# Nanobody replacements at a DUF2511 protein interface

The target is a DUF2511 domain-containing protein from Pseudomonadota.

Target sequence: MSTKRFCISFLVCLLSACGAAGTEVSSDQFGKRWPFTVQKGIVDCKPPQSAIFITNGKSYQLNGSAMSAGYPPIDPIWRDNPEIPGTKISLGEMIRLAREHCRK

Starting nanobody, numbered sequentially along the chain: QVQLVETGGGLVQPGGSLRLSCTASGFTFDFNQGTWYRQAPGKQRELVAVILFSSSSTNYTDSVRGRFTISRDNTKNMVYLQMNSLKPEDTAVYYCNVGDPKSWGQGTQVTVSS

Predicted structure:
């Protein structure tokens, strides 16, 4: 009875609960507001307030807390803003989504 | 939505200096870039300077490179533009932005005139 903790249901729960490592996001969901040069990934938050974007096995900083925690810069995958030349697409919506995971 | 306030403009003689400040209302760790734009009468708004917070990388339009310095203060939620060796051609309303095309402040007037 007690050994059922590791069963397939637990493994699926681990995948789903390890998928509790954030919210899946994609370019299709956000269109012009999508800030990354990759097409999908996961936004997540590491306590206390580090917002990160996870894609292709790498975790990138989204905010100052994540930068202070030593996550690599988002710059290599940060998309240029065609409406405001010289700037990047705002990370604000992704940061807000990520930070919900530090509140829960 | 981010609220932006630009300050530090004024009247200055050619060769003078001004320091512009941009205060962004919002969560301090959510800002990841800062920009300065300017708009002279009858002209379109043009980019002046950019700083990316993640890498501290900066870039400038050619006409101000070497004279203007963009910087930030993470603890005060502030972006700055230090303007040295000012020229009459720098006369404009200066606007900051933090990457949101729908959030603009009133700007601050810079007038370089003898």
């Amino acid at each position: 009875m007690s050994t059922k903790r590791f069963c397939i249901s637990f493994l699926v729960c681990l995948l789903s609960a390890c998928g509790a490592a954030g919210t899946e996001v994609s370019s299709d969901q956000f269109g012009k507001r999508w800030p990354f040069t990759v097409q999908k990934g996961i936004v997540d938050c590491k306590p206390p307030q580090s917002a990160i974007f996870i894609t292709n096995g790498k975790s990138y900083q989204l905010n100052g807390s994540a930068m202070s925690a030593g996550y690599p810069p988002i710059d290599p995958i940060w998309r240029d803003n065609p409406e405001i030349p010289g700037t990047k697409i705002s990370l604000g919506e992704m940061i807000r989504l990520a930070r919900e995971h530090c509140r829960k | 939505q981010v609220q932006l306030v630009e300050t530090g403009g004024g009247l200055v003689q050619p060769g003078g200096s001004l320091r512009l400040s941009c205060t962004a209302s919002g969560f301090t760790f959510d800002f990841n870039q800062g920009t300065w734009y300017r708009q002279a009468p009858g002209k379109q708004r043009e980019l002046v300077a950019v700083i990316l917070f993640s890498s501290s990388s900066t870039n400038y339009t050619d006409s101000v490179r070497g004279r203007f310095t963009i910087s930030r203060d993470n603890t005060k939620n502030m972006v700055y533009l230090q303007m040295n060796s000012l020229k009459p051609e720098d006369t404009a309303v200066y606007y900051c932005n933090v990457g949101d095309p729908k959030s603009w402040g009133q700007g601050t007037q810079v007038t370089v005139s003898s």

All structures and binding outcomes here come from computation, and none has been measured.

## The CDR1 and CDR2 face

Step 1 applies p.Phe29Gln, p.Asp30Phe and p.Gln33Tyr in CDR1, giving a much poorer predicted binder than the starting design, the initial baseline. The variant has no reliable pose. In the baseline, Asp30 forms a salt bridge with target Arg99, while Gln33 lies against target Trp78 and Lys88 and hydrogen-bonds to the Lys88 backbone. Phenylalanine cannot pair charges and tyrosine is bulkier than glutamine, so either change could be responsible.

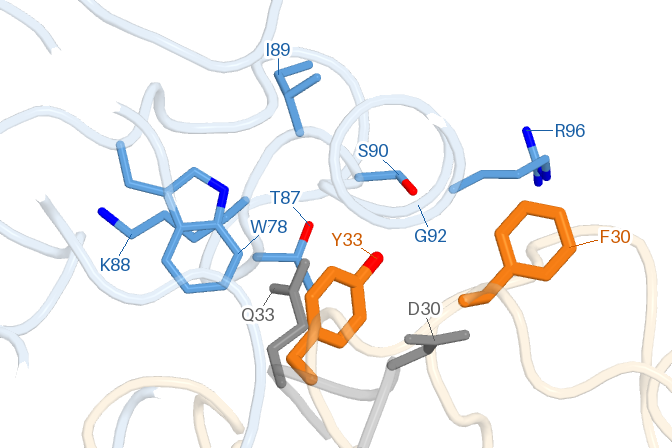
p.Gln33Tyr and p.Asp30Phe near target Trp78, Lys88 and Arg96, with old side chains gray, new ones orange and target residues blue. The close-ups each come from a single predicted structure, whose polar contacts are dashed; the description keeps to bonds found in a majority of the models.

Step 2 combines p.Asn32Val in CDR1 with p.Leu52Gln and p.Ser55Arg in CDR2 and is predicted to be strongly deleterious, again with no dependable pose. Baseline Asn32 and Leu52 both rest against target Trp78, and Ser55 hydrogen-bonds to target Asp75. Polar glutamine may suit the aromatic ring less well than leucine, and arginine may be too long despite its complementary charge.

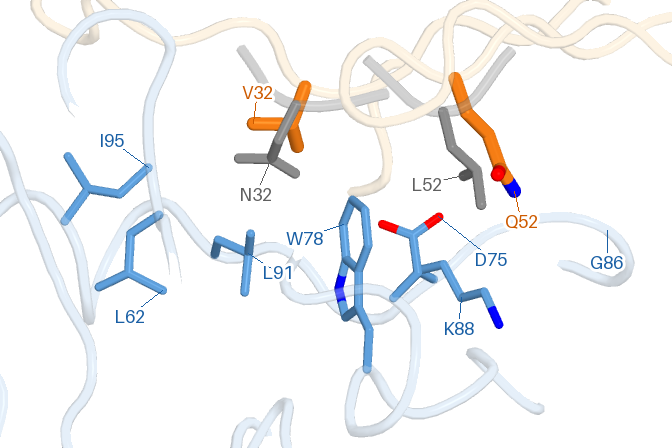
p.Asn32Val and p.Leu52Gln near target Trp78, Lys88 and Leu91.

In step 3, p.Phe29Tyr, p.Phe53Ser and p.Pro101Trp, one in each CDR, are together predicted to be neutral, and the baseline stands. Tyr29 reaches target Gly92 and Ile95, and Trp101 extends the proline's contact with target Ile84 to Thr87. Ser53, like the phenylalanine, only grazes the target. Losses elsewhere, including the bond from Ser55 to target Asp75, may offset the gains.

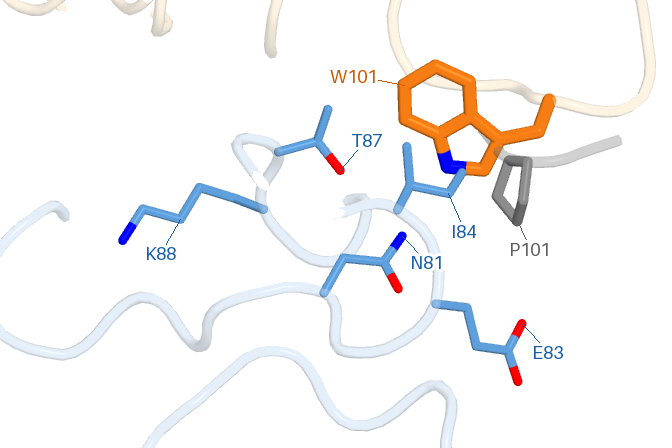
p.Pro101Trp near target Ile84 and Thr87.

Step 4, with p.Phe29His, p.Leu52Ile and the CDR3 replacement p.Asn97Tyr, yields a poorer predicted binder. Leu52 fits against target Trp78 and Lys88, whereas Ile52 only brushes them, suggesting that branching nearer the backbone spoils the fit. His29 makes marginal contact and Tyr97 no lasting contact, though neither can be excluded as a cause.

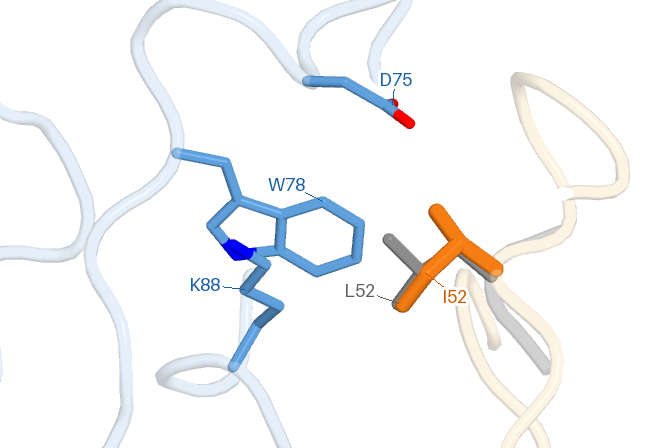
p.Leu52Ile near target Asp75, Trp78 and Lys88.

The CDR1 pair in step 5, p.Phe27Thr and p.Gln33Asp, is predicted to be highly deleterious, and no pose can be trusted. Phe27 has no stable target contact in this baseline, so suspicion falls on position 33. Aspartate is shorter than glutamine and lacks its amide donor, which could cost the bond to the target Lys88 backbone.

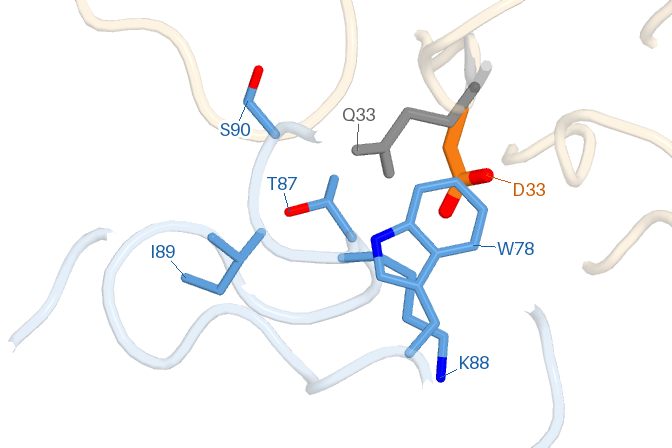
p.Gln33Asp near target Trp78 and Lys88, with the variant laid onto the earlier design's pose.

Step 6 introduces p.Phe27Tyr, p.Phe53Trp and p.Ser54Asn, and the result is a poorer predicted binder. Tyr27 stays off the target, while Trp53 meets target Asn63 and Gly64. In CDR2, Asn54 lies against target Met67, giving up the serine's hydrogen bonds to target Gln61 and Asp75. Ser55 also loses its Asp75 bond, so the larger side chains may displace the loop.

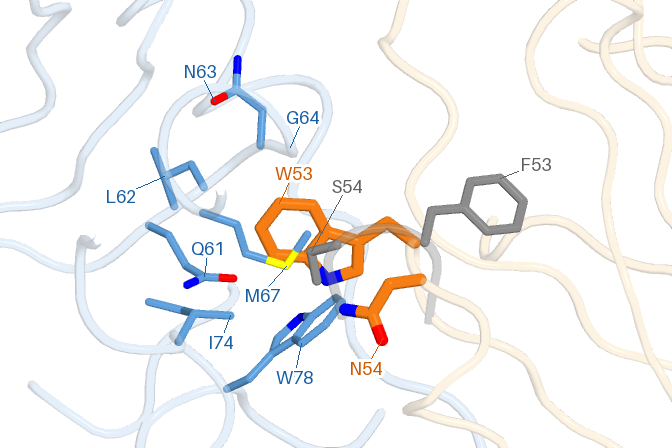
p.Ser54Asn and p.Phe53Trp near target Gln61, Asn63, Gly64 and Met67, with the old binder laid onto the new pose.

Step 7 pairs p.Asn32Thr with p.Pro101Ser and leaves predicted binding essentially unchanged, so neither is adopted here. Thr32, similarly small and polar, keeps the contacts with target Trp78 and Leu91. Ser101 leaves target Ile84, but neighboring Asp100 gains a hydrogen bond to target Ser90, perhaps in compensation.

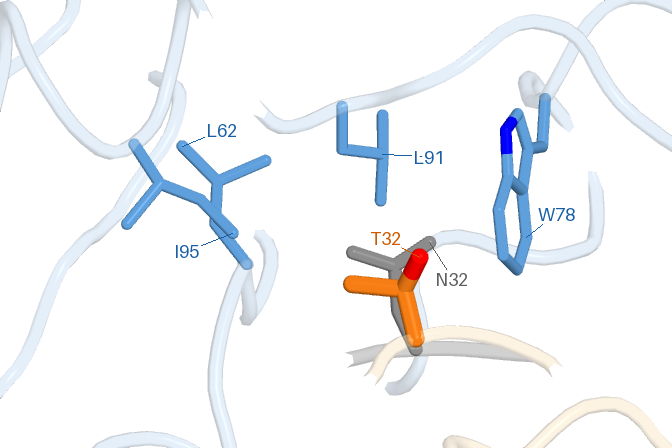
p.Asn32Thr near target Trp78 and Leu91.

With p.Gln33Val and p.Phe53Ile, step 8 produces a far poorer predicted binder that lacks a credible pose. Valine's side chain cannot reproduce the hydrogen bond to the target Lys88 backbone. Phe53 only skims target Met67, but its replacement may also contribute.

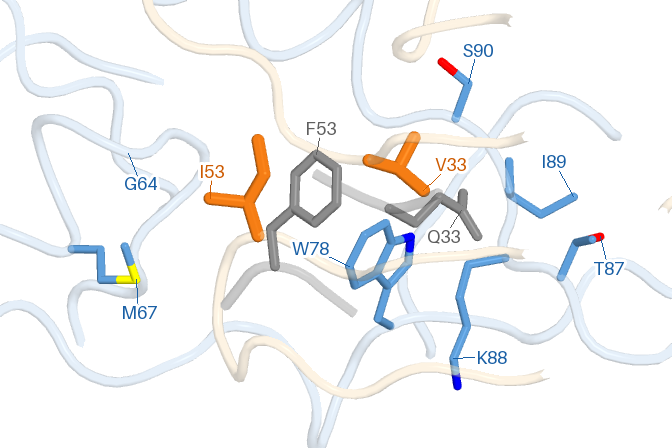
p.Gln33Val and p.Phe53Ile near target Met67, Trp78 and Lys88.

## Around target Asn63, Arg99 and Asp75

In step 9, p.Phe29Asp in CDR1 and p.Asp100Leu in CDR3 give a better predicted binder, which becomes the baseline. Phe29 makes only glancing contact with target Asn63 and Gly64, whereas Asp29 hydrogen-bonds to Asn63 and forms a salt bridge with Arg99. A carboxylate suits this polar, positively charged patch and is the likelier source of the gain, since position 100 has no stable contact before or after.

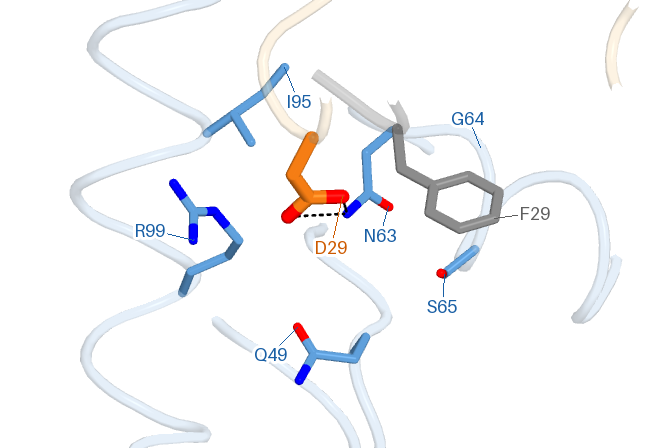
p.Phe29Asp near target Asn63, Gly64, Ser65 and Arg99.

Step 10 makes p.Phe53Val and p.Ser54Asn in CDR2, a combination predicted to be strongly deleterious. Val53 loses the faint contact with target Met67. Asn54 hydrogen-bonds to target Gln61 but abandons Pro73 and Asp75. As in step 6, asparagine appears unable to take over the serine's bond to that carboxylate.

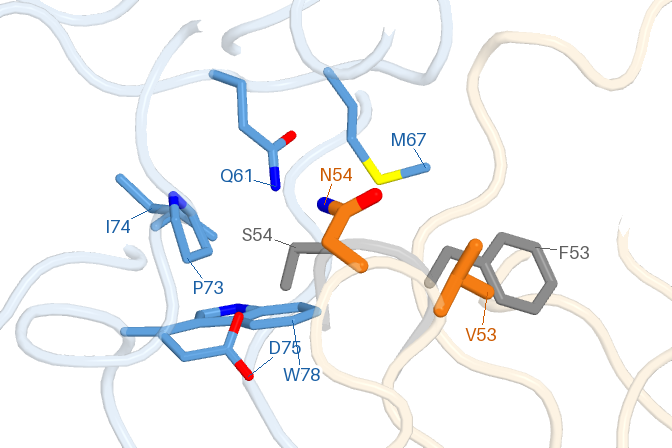
p.Ser54Asn and p.Phe53Val near target Gln61, Met67, Pro73 and Asp75.

Step 11 brings together p.Asn32Thr, p.Ser55Thr and the CDR3 replacement p.Gly99Asn. The set is predicted to be beneficial and is carried forward. Thr55 retains the hydroxyl bond to target Asp75 and, with its extra methyl group, adds contact with Pro73 and Asp75. Asp29 also engages target Gly64. These gains may outweigh the lost hydrogen bonds from binder position 32 to target Leu91 and from binder position 99 to target Ser90.

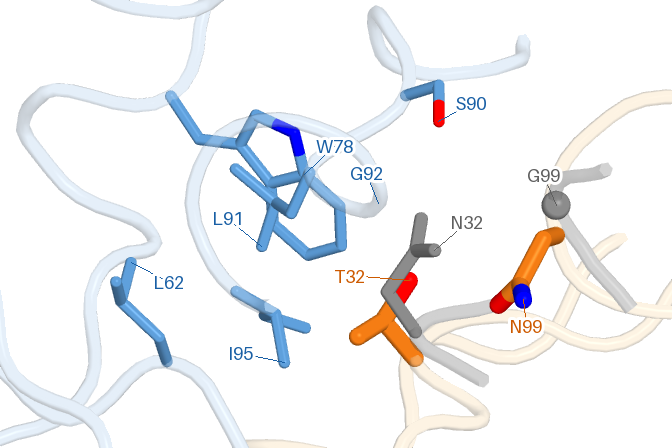
p.Asn32Thr and p.Gly99Asn near target Trp78, Ser90 and Leu91.

A poorer predicted binder results from step 12, p.Thr28Ile in CDR1 with p.Phe53Val. Position 28 remains off the target, and Val53 skims target Met67 as phenylalanine does, so the direct contacts explain little. The effect may be indirect, as Asp29 sits less snugly against target Gly64 and Ser65.

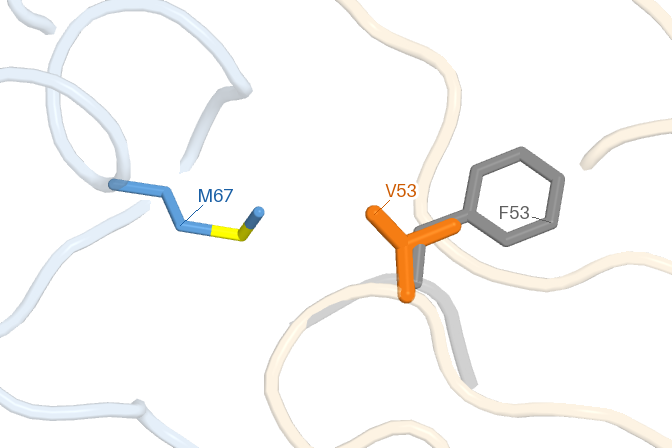
p.Phe53Val near target Met67.

In step 13, p.Thr55Tyr and p.Leu100Lys are predicted to be markedly deleterious. Tyr55 still lies against target Pro73 and Asp75 but loses the hydrogen bond, probably because its hydroxyl sits too far from the backbone. Lys100 gives up the contact that leucine makes with target Ser90 in this baseline.

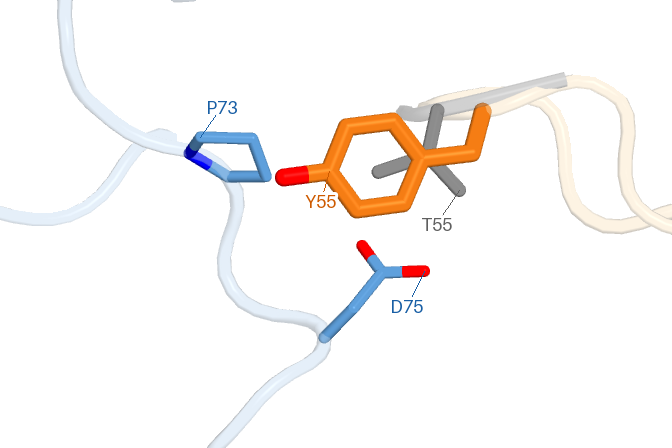
p.Thr55Tyr near target Pro73 and Asp75.

Step 14 tests p.Asp29Gln with p.Gln33Glu and gives a much poorer predicted binder with no reliable pose. Baseline Asp29 bonds to target Asn63, Gly64, Ser65 and Arg99, and neutral glutamine cannot keep the salt bridge. Glu33 preserves glutamine's length but not its amide donor, which may matter more than a charge complementary to target Lys88.

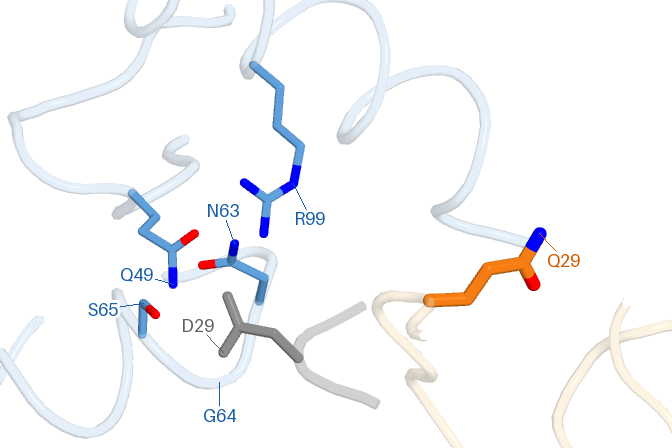
p.Asp29Gln near target Asn63, Ser65 and Arg99, with the variant laid onto the earlier design's pose.

## CDR3 and the target loop around Thr87

Step 15, p.Ser57Ala in CDR2 with p.Pro101Ser in CDR3, gives a better predicted binder and becomes the baseline. Neither new residue holds a target contact, and the proline's slight contact with target Ile84 disappears. Leu100 now rests against target Thr87, possibly because CDR3 is freer without proline, but the contacts do not clearly explain the gain.

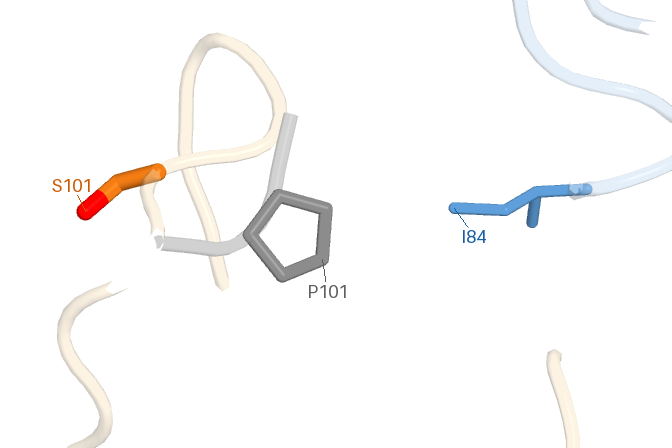
p.Pro101Ser near target Ile84.

In step 16, p.Asp29Ile and p.Leu100Asn are predicted to be severely deleterious. Nonpolar Ile29 loses the aspartate's whole network with target Asn63, Gly64, Ser65 and Arg99, and Phe27 and Asp30 no longer lie against that arginine. Asn100 trades contact with target Thr87 for a hydrogen bond to the Lys88 backbone, apparently too little to compensate.

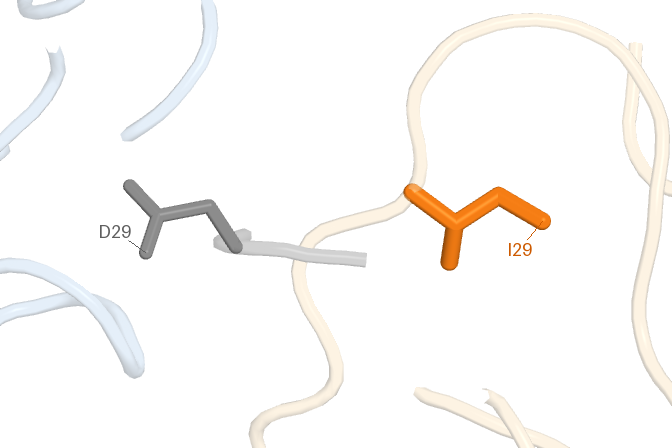
p.Asp29Ile with the old binder laid onto the new pose and no target residue close enough to be drawn.

Step 17 combines p.Thr35Pro, at the end of CDR1, with p.Leu52Gly and is a far poorer predicted binder. Glycine has no side chain to cover target Trp78 and Lys88, and those contacts vanish. Pro35 brushes target Thr87 as threonine does, although proline could also strain the binder's backbone.

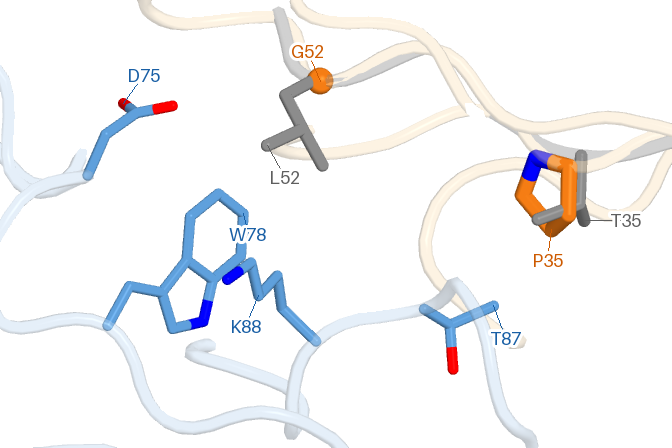
p.Leu52Gly and p.Thr35Pro near target Trp78, Thr87 and Lys88.

Step 18 applies p.Asp29Gln and p.Leu100Tyr, which are predicted to be strongly deleterious. Gln29 keeps bonds to the backbone of target Gly64 and Ser65 but loses the Asn63 bond and the Arg99 salt bridge, again suggesting that a short, charged side chain fits best. Tyr100 leaves target Thr87 and only grazes Asn81 and Ile84.

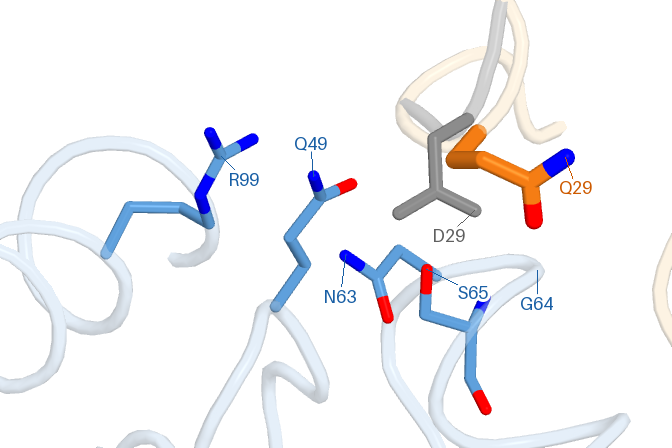
p.Asp29Gln near target Asn63, Gly64, Ser65 and Arg99.

## The resulting interface

The best design is the baseline from step 15, a far better predicted binder than the start, with a confidently modelled interface. It carries p.Phe29Asp, p.Asn32Thr, p.Ser55Thr, p.Ser57Ala, p.Gly99Asn, p.Asp100Leu and p.Pro101Ser.

Final sequence: QVQLVETGGGLVQPGGSLRLSCTASGFTDDFTQGTWYRQAPGKQRELVAVILFSTSATNYTDSVRGRFTISRDNTKNMVYLQMNSLKPEDTAVYYCNVNLSKSWGQGTQVTVSS

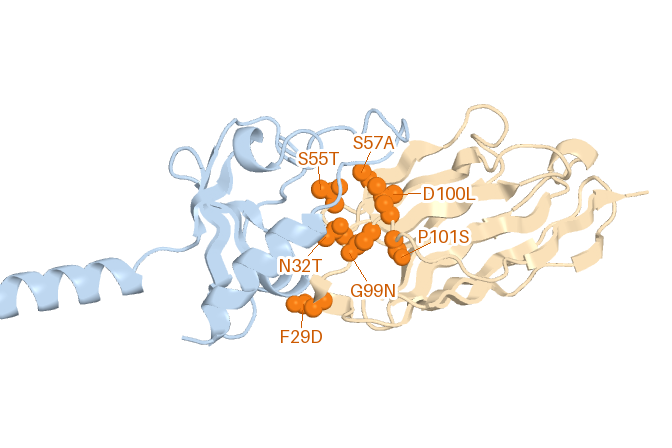
The whole final complex, with the target pale blue, the binder pale orange and side chains that differ from the start as orange spheres.

Because replacements always come in groups, preferences at single positions are inferences. The predictions favor aspartates at binder positions 29 and 30, facing target Asn63 and Arg99. Around target Trp78, they favor a small polar residue at 32, glutamine at 33 to bond with the Lys88 backbone, and leucine at 52. Short hydroxyl side chains, Ser54 and Thr55, suit target Asp75, and Leu100 supplies contact with target Thr87.

The predictions disfavor removing the charge at 29, replacing Gln33 or Leu52, and placing asparagine at 54 or long side chains at 55. Valine and isoleucine at 53 also appear only in poorer predicted binders, although that position makes little contact with the target.